# Changing a minibinder against a Prevotella diphosphokinase

A phenylalanine on a surface helix marked this site, with a methionine beside it and basic side chains nearby. The target was 2-amino-4-hydroxy-6-hydroxymethyldihydropteridine diphosphokinase from Prevotella, and the binder was a helical protein of 86 residues. All structures and binding effects here came from computation, not measurement.

Target sequence: MDKGTRIIVSIGSNFNAKENITLAKRKLAFMLGNDTVFTKEMWTDPIGIESEKFINCICFSTTKHTLSQITKAFKQLEKRCERSKKNDLQNKITLDIDILMYGETKLHIDDWNRDYIKTLMNDYENNKELFIIDKTL

Starting binder: MSKKLSKKEKKEIKEEIKKLKEEAKKSSSPESRFFYLEQIFMLMLELNLDSKKFIEIVEEVLKNASEEERKERLKEVKKKLKILDL

Modelled complex:
């Protein structure tokens, strides 16, 4: 059975961050392949805004959805977490979901150079055996 | 700051779930049907998901689908719910 297309997704939040990240992880794990794994969660200082700290993590998985479908679904996830324009004006980022890679195509190229992205990517590579799902069950 | 869904917001989510269920039933594509079911799942999580009720929705949506599609999708859904401890 075709596992689908590789996908790497960044998620972040600085408002109700633990609750929003936990919910987002469950939604992503259902929508994406059964080989979904998440890096550790990392607290980061806000850049360019005055806010509480962010929780960030990266999701590695596969998907049978097209890039267009998954992009629309992720925009809806963000929308459902950010139901108030007041939050945006107050630098309250309830959920931010970015596709970093779809298949062999890198997206959000500037994000790949951010320190927390590099840290979480390296953590995944150094602990790859812990994240790999056994496919011969 | 704790954020809870209002009675109006819960009603709107339930209405969206109903709408998505009807769209899934009208779909002729197995891929589109399951994409709608995934959206329903994500909305039900906001309502403190009842996994038994979600499985009932999956069965309802797939009632007229091929036996192969029903069998494969139900197996997949039950596996994902178990992985998520739901």

Each mutant was built on and compared with the working design, the best binder up to that point. Changed residues always belong to the binder.

## M1->Q and L45->M

M1 only grazed target N16, while L45, on the second helix, lay against target L23, R26 and K27. The mutant was predicted to bind on par with the working design and was not kept. Q1 had no lasting contact, and M45 retained leucine's partners, suggesting that either greasy chain could cover this patch.

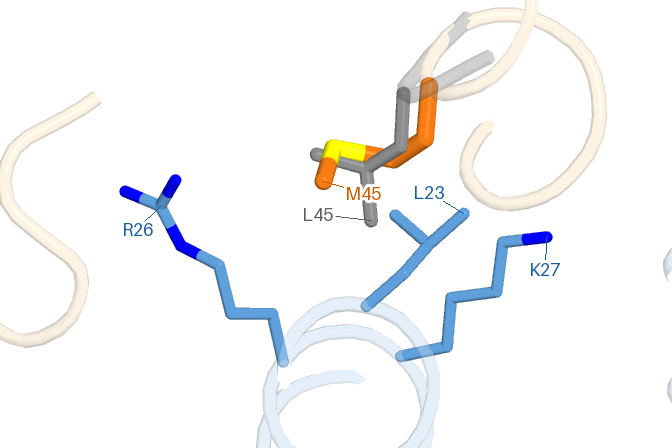
L45->M beside target L23, R26 and K27, with the old side chain gray, the new one orange and target residues blue. These views use one predicted model apiece and draw its polar contacts as dashes; some don't hold up in repeat predictions, and the text doesn't count them.

## F41->G

F41, also on the second helix, rested on target F30. Checked in silico, glycine looked like a large upgrade, and this mutant became the working design. G41 hardly reached target F30. Binder E46 gained packing against target K27 and binder I83 against target N34, while binder E38 and L45 gave up some contacts. Removing the ring may have let the helices settle more closely around target F30.

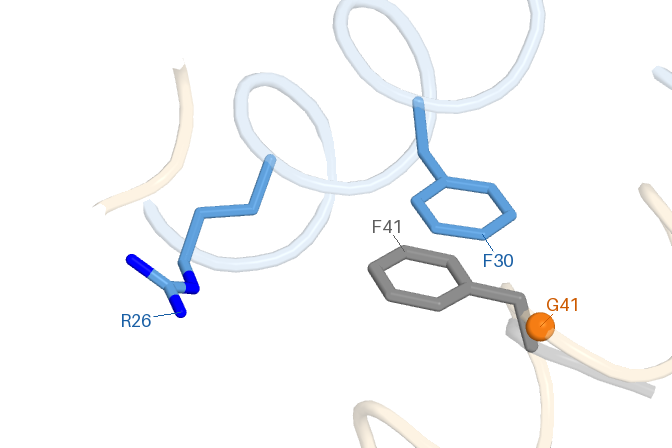
F41->G with target R26 and F30.

## L43->E, L45->T, E46->L and F54->K

L43 leaned on target R80, L45 on target R26, K27 and F30, and F54 on target F30. E46 formed salt bridges with target K27 and R80. The computed call was much worse, and no reliable binding arrangement emerged. Lost charge pairing and lost hydrophobic cover were both plausible causes.

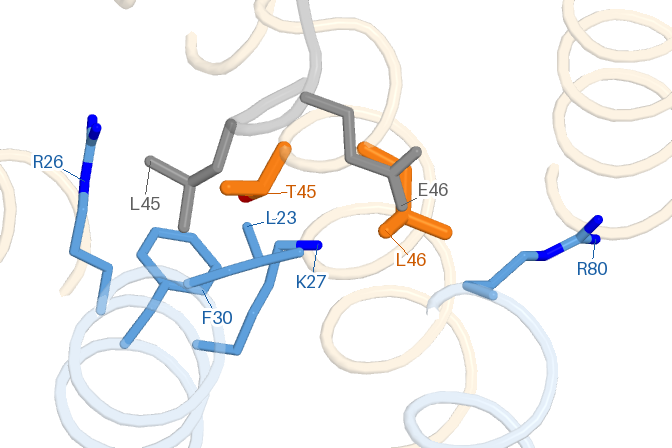
E46->L and L45->T with target L23, R26, K27, F30 and R80.

## F35->T

F35 spread across target M31, H65, Q69 and A73. Introduced into the working design, threonine produced a large predicted loss in binding. T35 made no lasting contact, and binder L43 left target R80. A small polar side chain probably could not span the surface that the ring had covered.

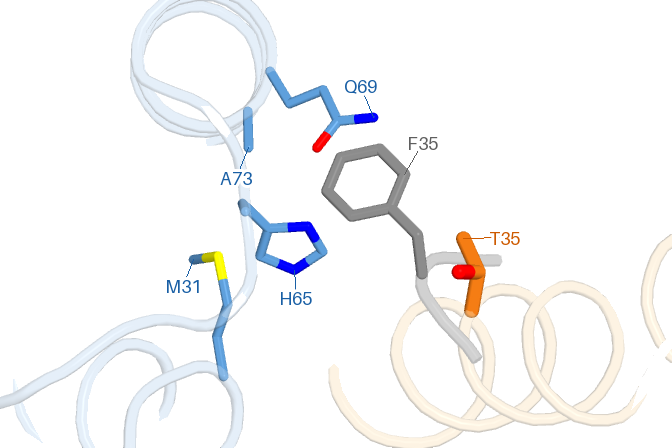
F35->T with target M31, H65, Q69 and A73.

## K3->R, E9->K, E12->K and M42->Q

K3, E9 and E12 had no persistent partners, whereas M42 lay against target K27 and M31. Following these changes, the modelled complex was much less stable. K9 gained a salt bridge with target E82, and Q42 hydrogen-bonded to target K27 while touching M31 and L77, but binder F35 lost target M31. An amide may have suited this greasy spot poorly, though its effect was not isolated.

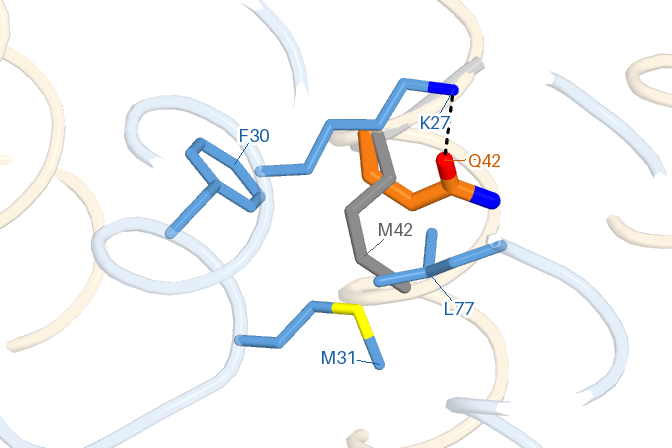
M42->Q with target K27, F30, M31 and L77.

## F35->V, L43->R, L45->F and L81->F

F35 covered the patch around target H65, L43 met target R80, L45 lay along target R26, K27 and F30, and L81 brushed target F30. Binding was expected to be far weaker than the working design's. The mutant could not be placed with confidence. Shrinking F35 may have hurt again, and R43 could have repelled target R80.

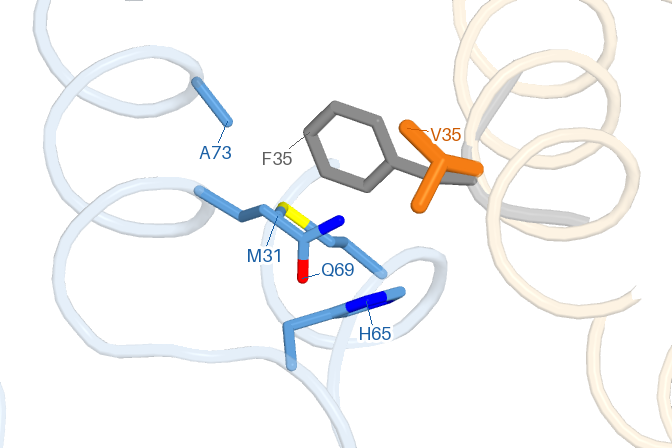
F35->V, laid onto the earlier design's pose, with target M31, H65, Q69 and A73.

## E9->D, E38->F, L45->N and F54->Y

E9 had no regular partner, E38 hydrogen-bonded to target H65, and L45 and F54 both touched target F30. In silico, this looked like a severe downgrade, with no dependable model of the complex. Phenylalanine could not supply the hydrogen bond, and N45 and Y54 added polarity near the target's ring, but the blame could not be divided.

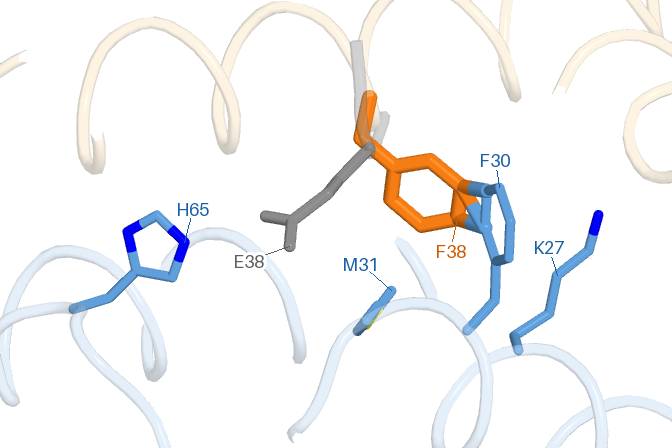
E38->F with target K27, F30, M31 and H65.

## E46->R

E46 paired with the positive charges of target K27 and R80. For this reversal, the computed call was far worse. No trustworthy bound pose remained, most likely because arginine replaced attraction to both basic residues with repulsion.

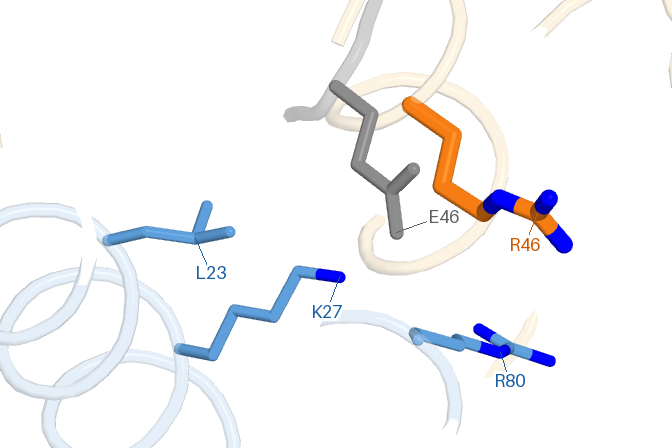
E46->R with target L23, K27 and R80.

## E38->N and I83->R

E38 hydrogen-bonded to target H65, and I83, on the fourth helix, touched target N34. Together the changes produced a predicted gain in binding, and both entered the working design. N38 kept the bond to target H65, added one to the backbone of target M31 and nestled against that residue. R83 bonded to the backbone of target N34 and T36. Binder F34 also reached target H65, and binder Q39 bonded to target Q76. Both new side chains can donate hydrogen bonds to backbone carbonyls, so either could have helped.

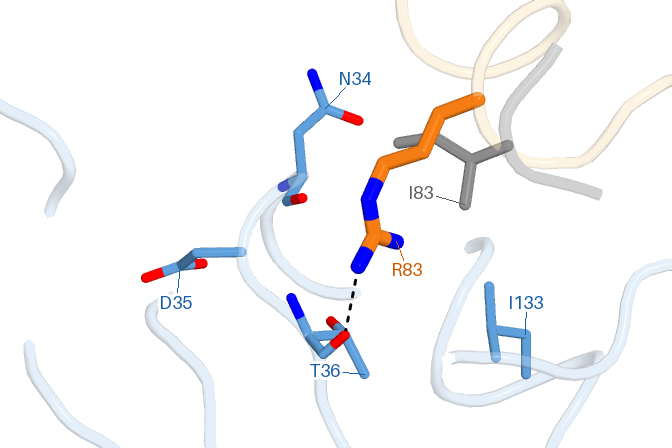
I83->R with target N34, D35, T36 and I133.

## M42->R, L49->V, F54->M and K79->G

M42, L49 and F54 surrounded target F30, with M42 also touching target K27 and M31. K79 lay against target N34. After these changes, the complex was computed to be far less stable, and its geometry was uncertain. A positive charge near target K27 and a thinner lining around target F30 were possible reasons.

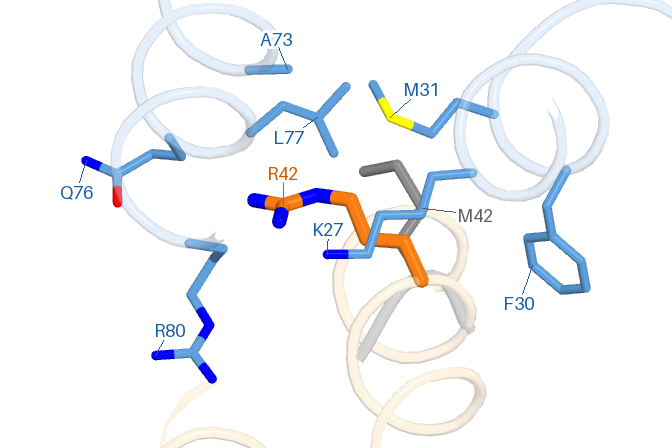
M42->R with target K27, F30, M31, A73, Q76, L77 and R80.

## F35->Y, E46->W, E76->D and K80->M

F35 covered its patch by target H65, E46 bridged target K27 and R80, and E76 paired with target K64. K80 touched target F30 and hydrogen-bonded to the backbone of target F30 and L32. The mutant was predicted to bind much more weakly, with no convincing pose. W46 and M80 could not make the old polar bonds, which may have been enough, so tyrosine at 35 could not be judged.

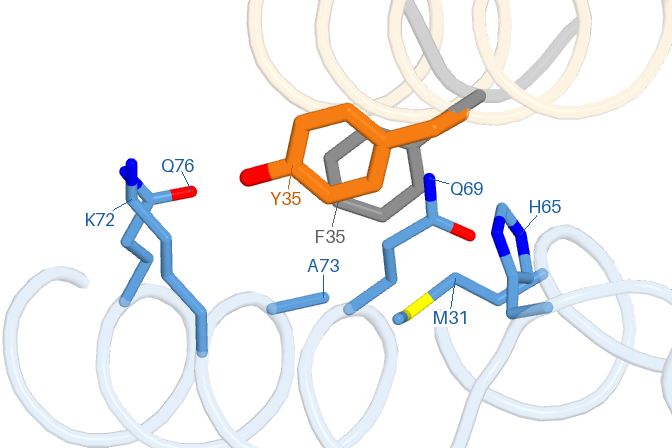
F35->Y with target M31, H65, Q69, K72, A73 and Q76.

## L45->F, K80->R, R83->Q and L84->A

L45, K80 and L84 all touched target F30, and L84 also reached target A29. K80 and R83 held backbone atoms from target F30 to T36. Checked computationally, the mutant looked like a major downgrade and had no well-defined placement. Resizing the side chains around target F30 may have disrupted both packing and backbone bonds.

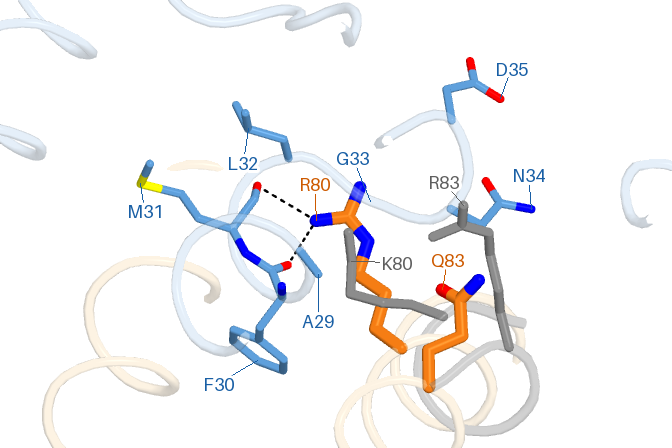
K80->R and R83->Q with target A29, F30, M31, L32, G33, N34 and D35.

## M42->I

M42 lay against target K27, F30 and M31. The modelled call for isoleucine was worse. I42 kept target K27 and M31 but traded F30 for L77, while binder F35, Q39 and L45 each lost a contact. Hydrophobicity alone seemed insufficient, perhaps because a branched chain fitted less well than flexible methionine.

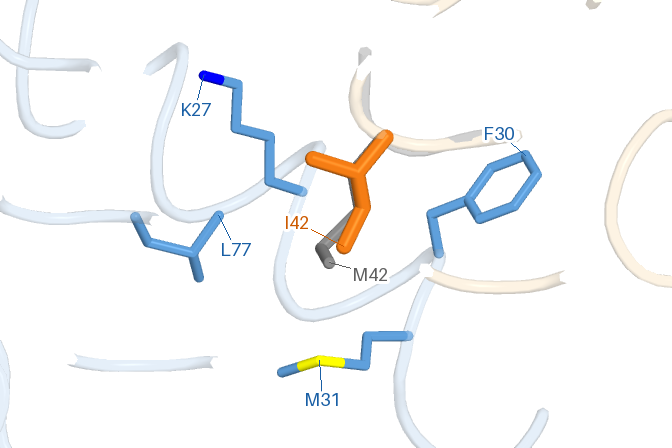
M42->I with target K27, F30, M31 and L77.

## E31->N, Q39->M, D50->K and K79->Q

E31 skimmed target Q69, Q39 hydrogen-bonded to target Q76, D50 had no lasting partner, and K79 rested on target N34. Introduced together, the changes produced a gain in predicted binding, and all were carried into the working design. N31 hydrogen-bonded to target Q69 and the backbone of target K64. M39 lay across target M31, A73 and Q76, Q79 bonded to target N34, and K50 stayed free. Amides at the polar edges and methionine on a greasy surface plausibly helped, though none was tested alone.

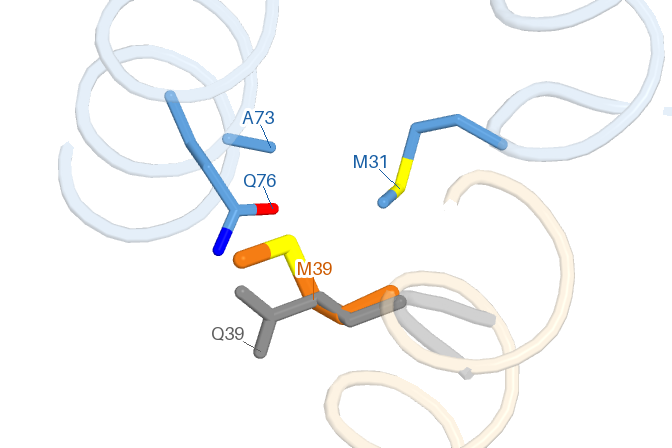
Q39->M with target M31, A73 and Q76.

## E16->N

E16, on the first helix, had only a glancing contact with target Q76. Following the change, the modelled complex was about equally stable, and the working design stood. N16 had no persistent partner, suggesting that this position contributed little.

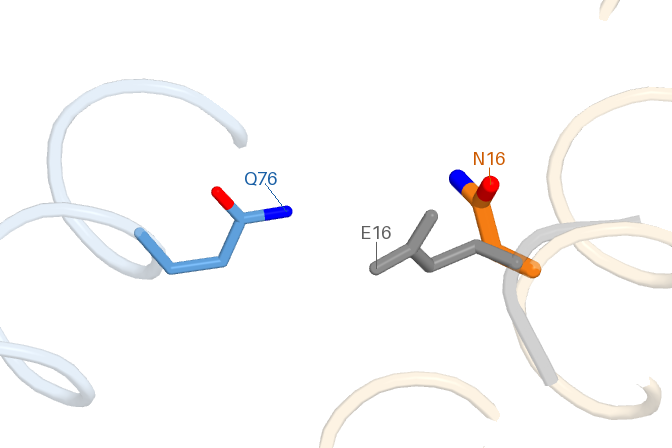
E16->N with target Q76.

## M39->L

M39 touched target M31, A73 and Q76. The leucine mutant was expected to bind about as well as the working design and was not adopted. L39 lost target Q76 but kept M31 and A73, so covering that nonpolar pair was probably sufficient.

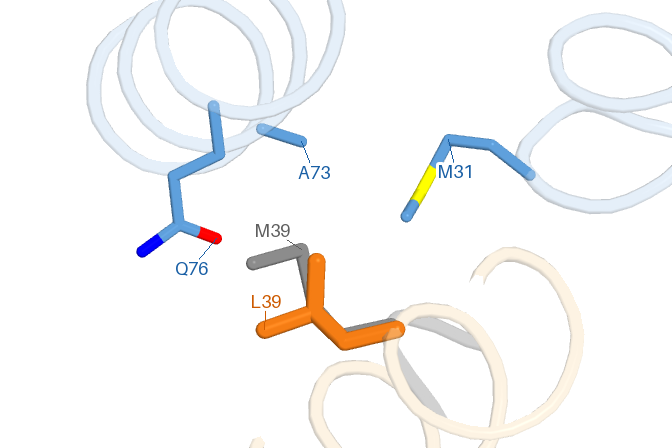
M39->L with target M31, A73 and Q76.

## The resulting design

The best design carried E31->N, E38->N, Q39->M, F41->G, D50->K, K79->Q and I83->R. It was predicted to bind far better than the starting binder, with a confidently modelled interface.

Final binder: MSKKLSKKEKKEIKEEIKKLKEEAKKSSSPNSRFFYLNMIGMLMLELNLKSKKFIEIVEEVLKNASEEERKERLKEVKQKLKRLDL

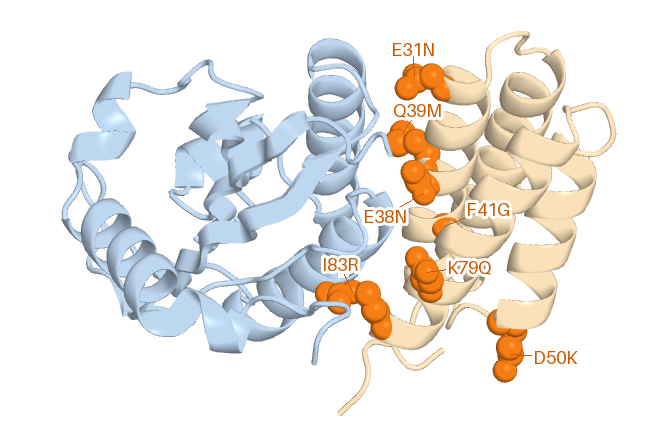
The final complex, with the target pale blue, the binder pale orange and side chains that differ from the start as orange spheres.

## What the target wanted

The predictions favored enclosing target F30 with binder L45, L49, F54, L81, L84 and the chain of K80, while position 41 did far better as glycine than as phenylalanine. They also favored phenylalanine at 35 over target H65, Q69 and A73, methionine at 42 against target K27 and M31, and glutamate at 46 facing target K27 and R80. Leucine and methionine served about equally at 39 and 45.

Around this core, the better models used hydrogen-bond donors, with binder N31, N38, Q79, K80 and R83 reaching target backbone and polar side chains, although that evidence came from grouped changes. The clearest things to avoid were a positive charge at 46, a small polar residue at 35, a bulky ring at 41 and, less severely, isoleucine at 42.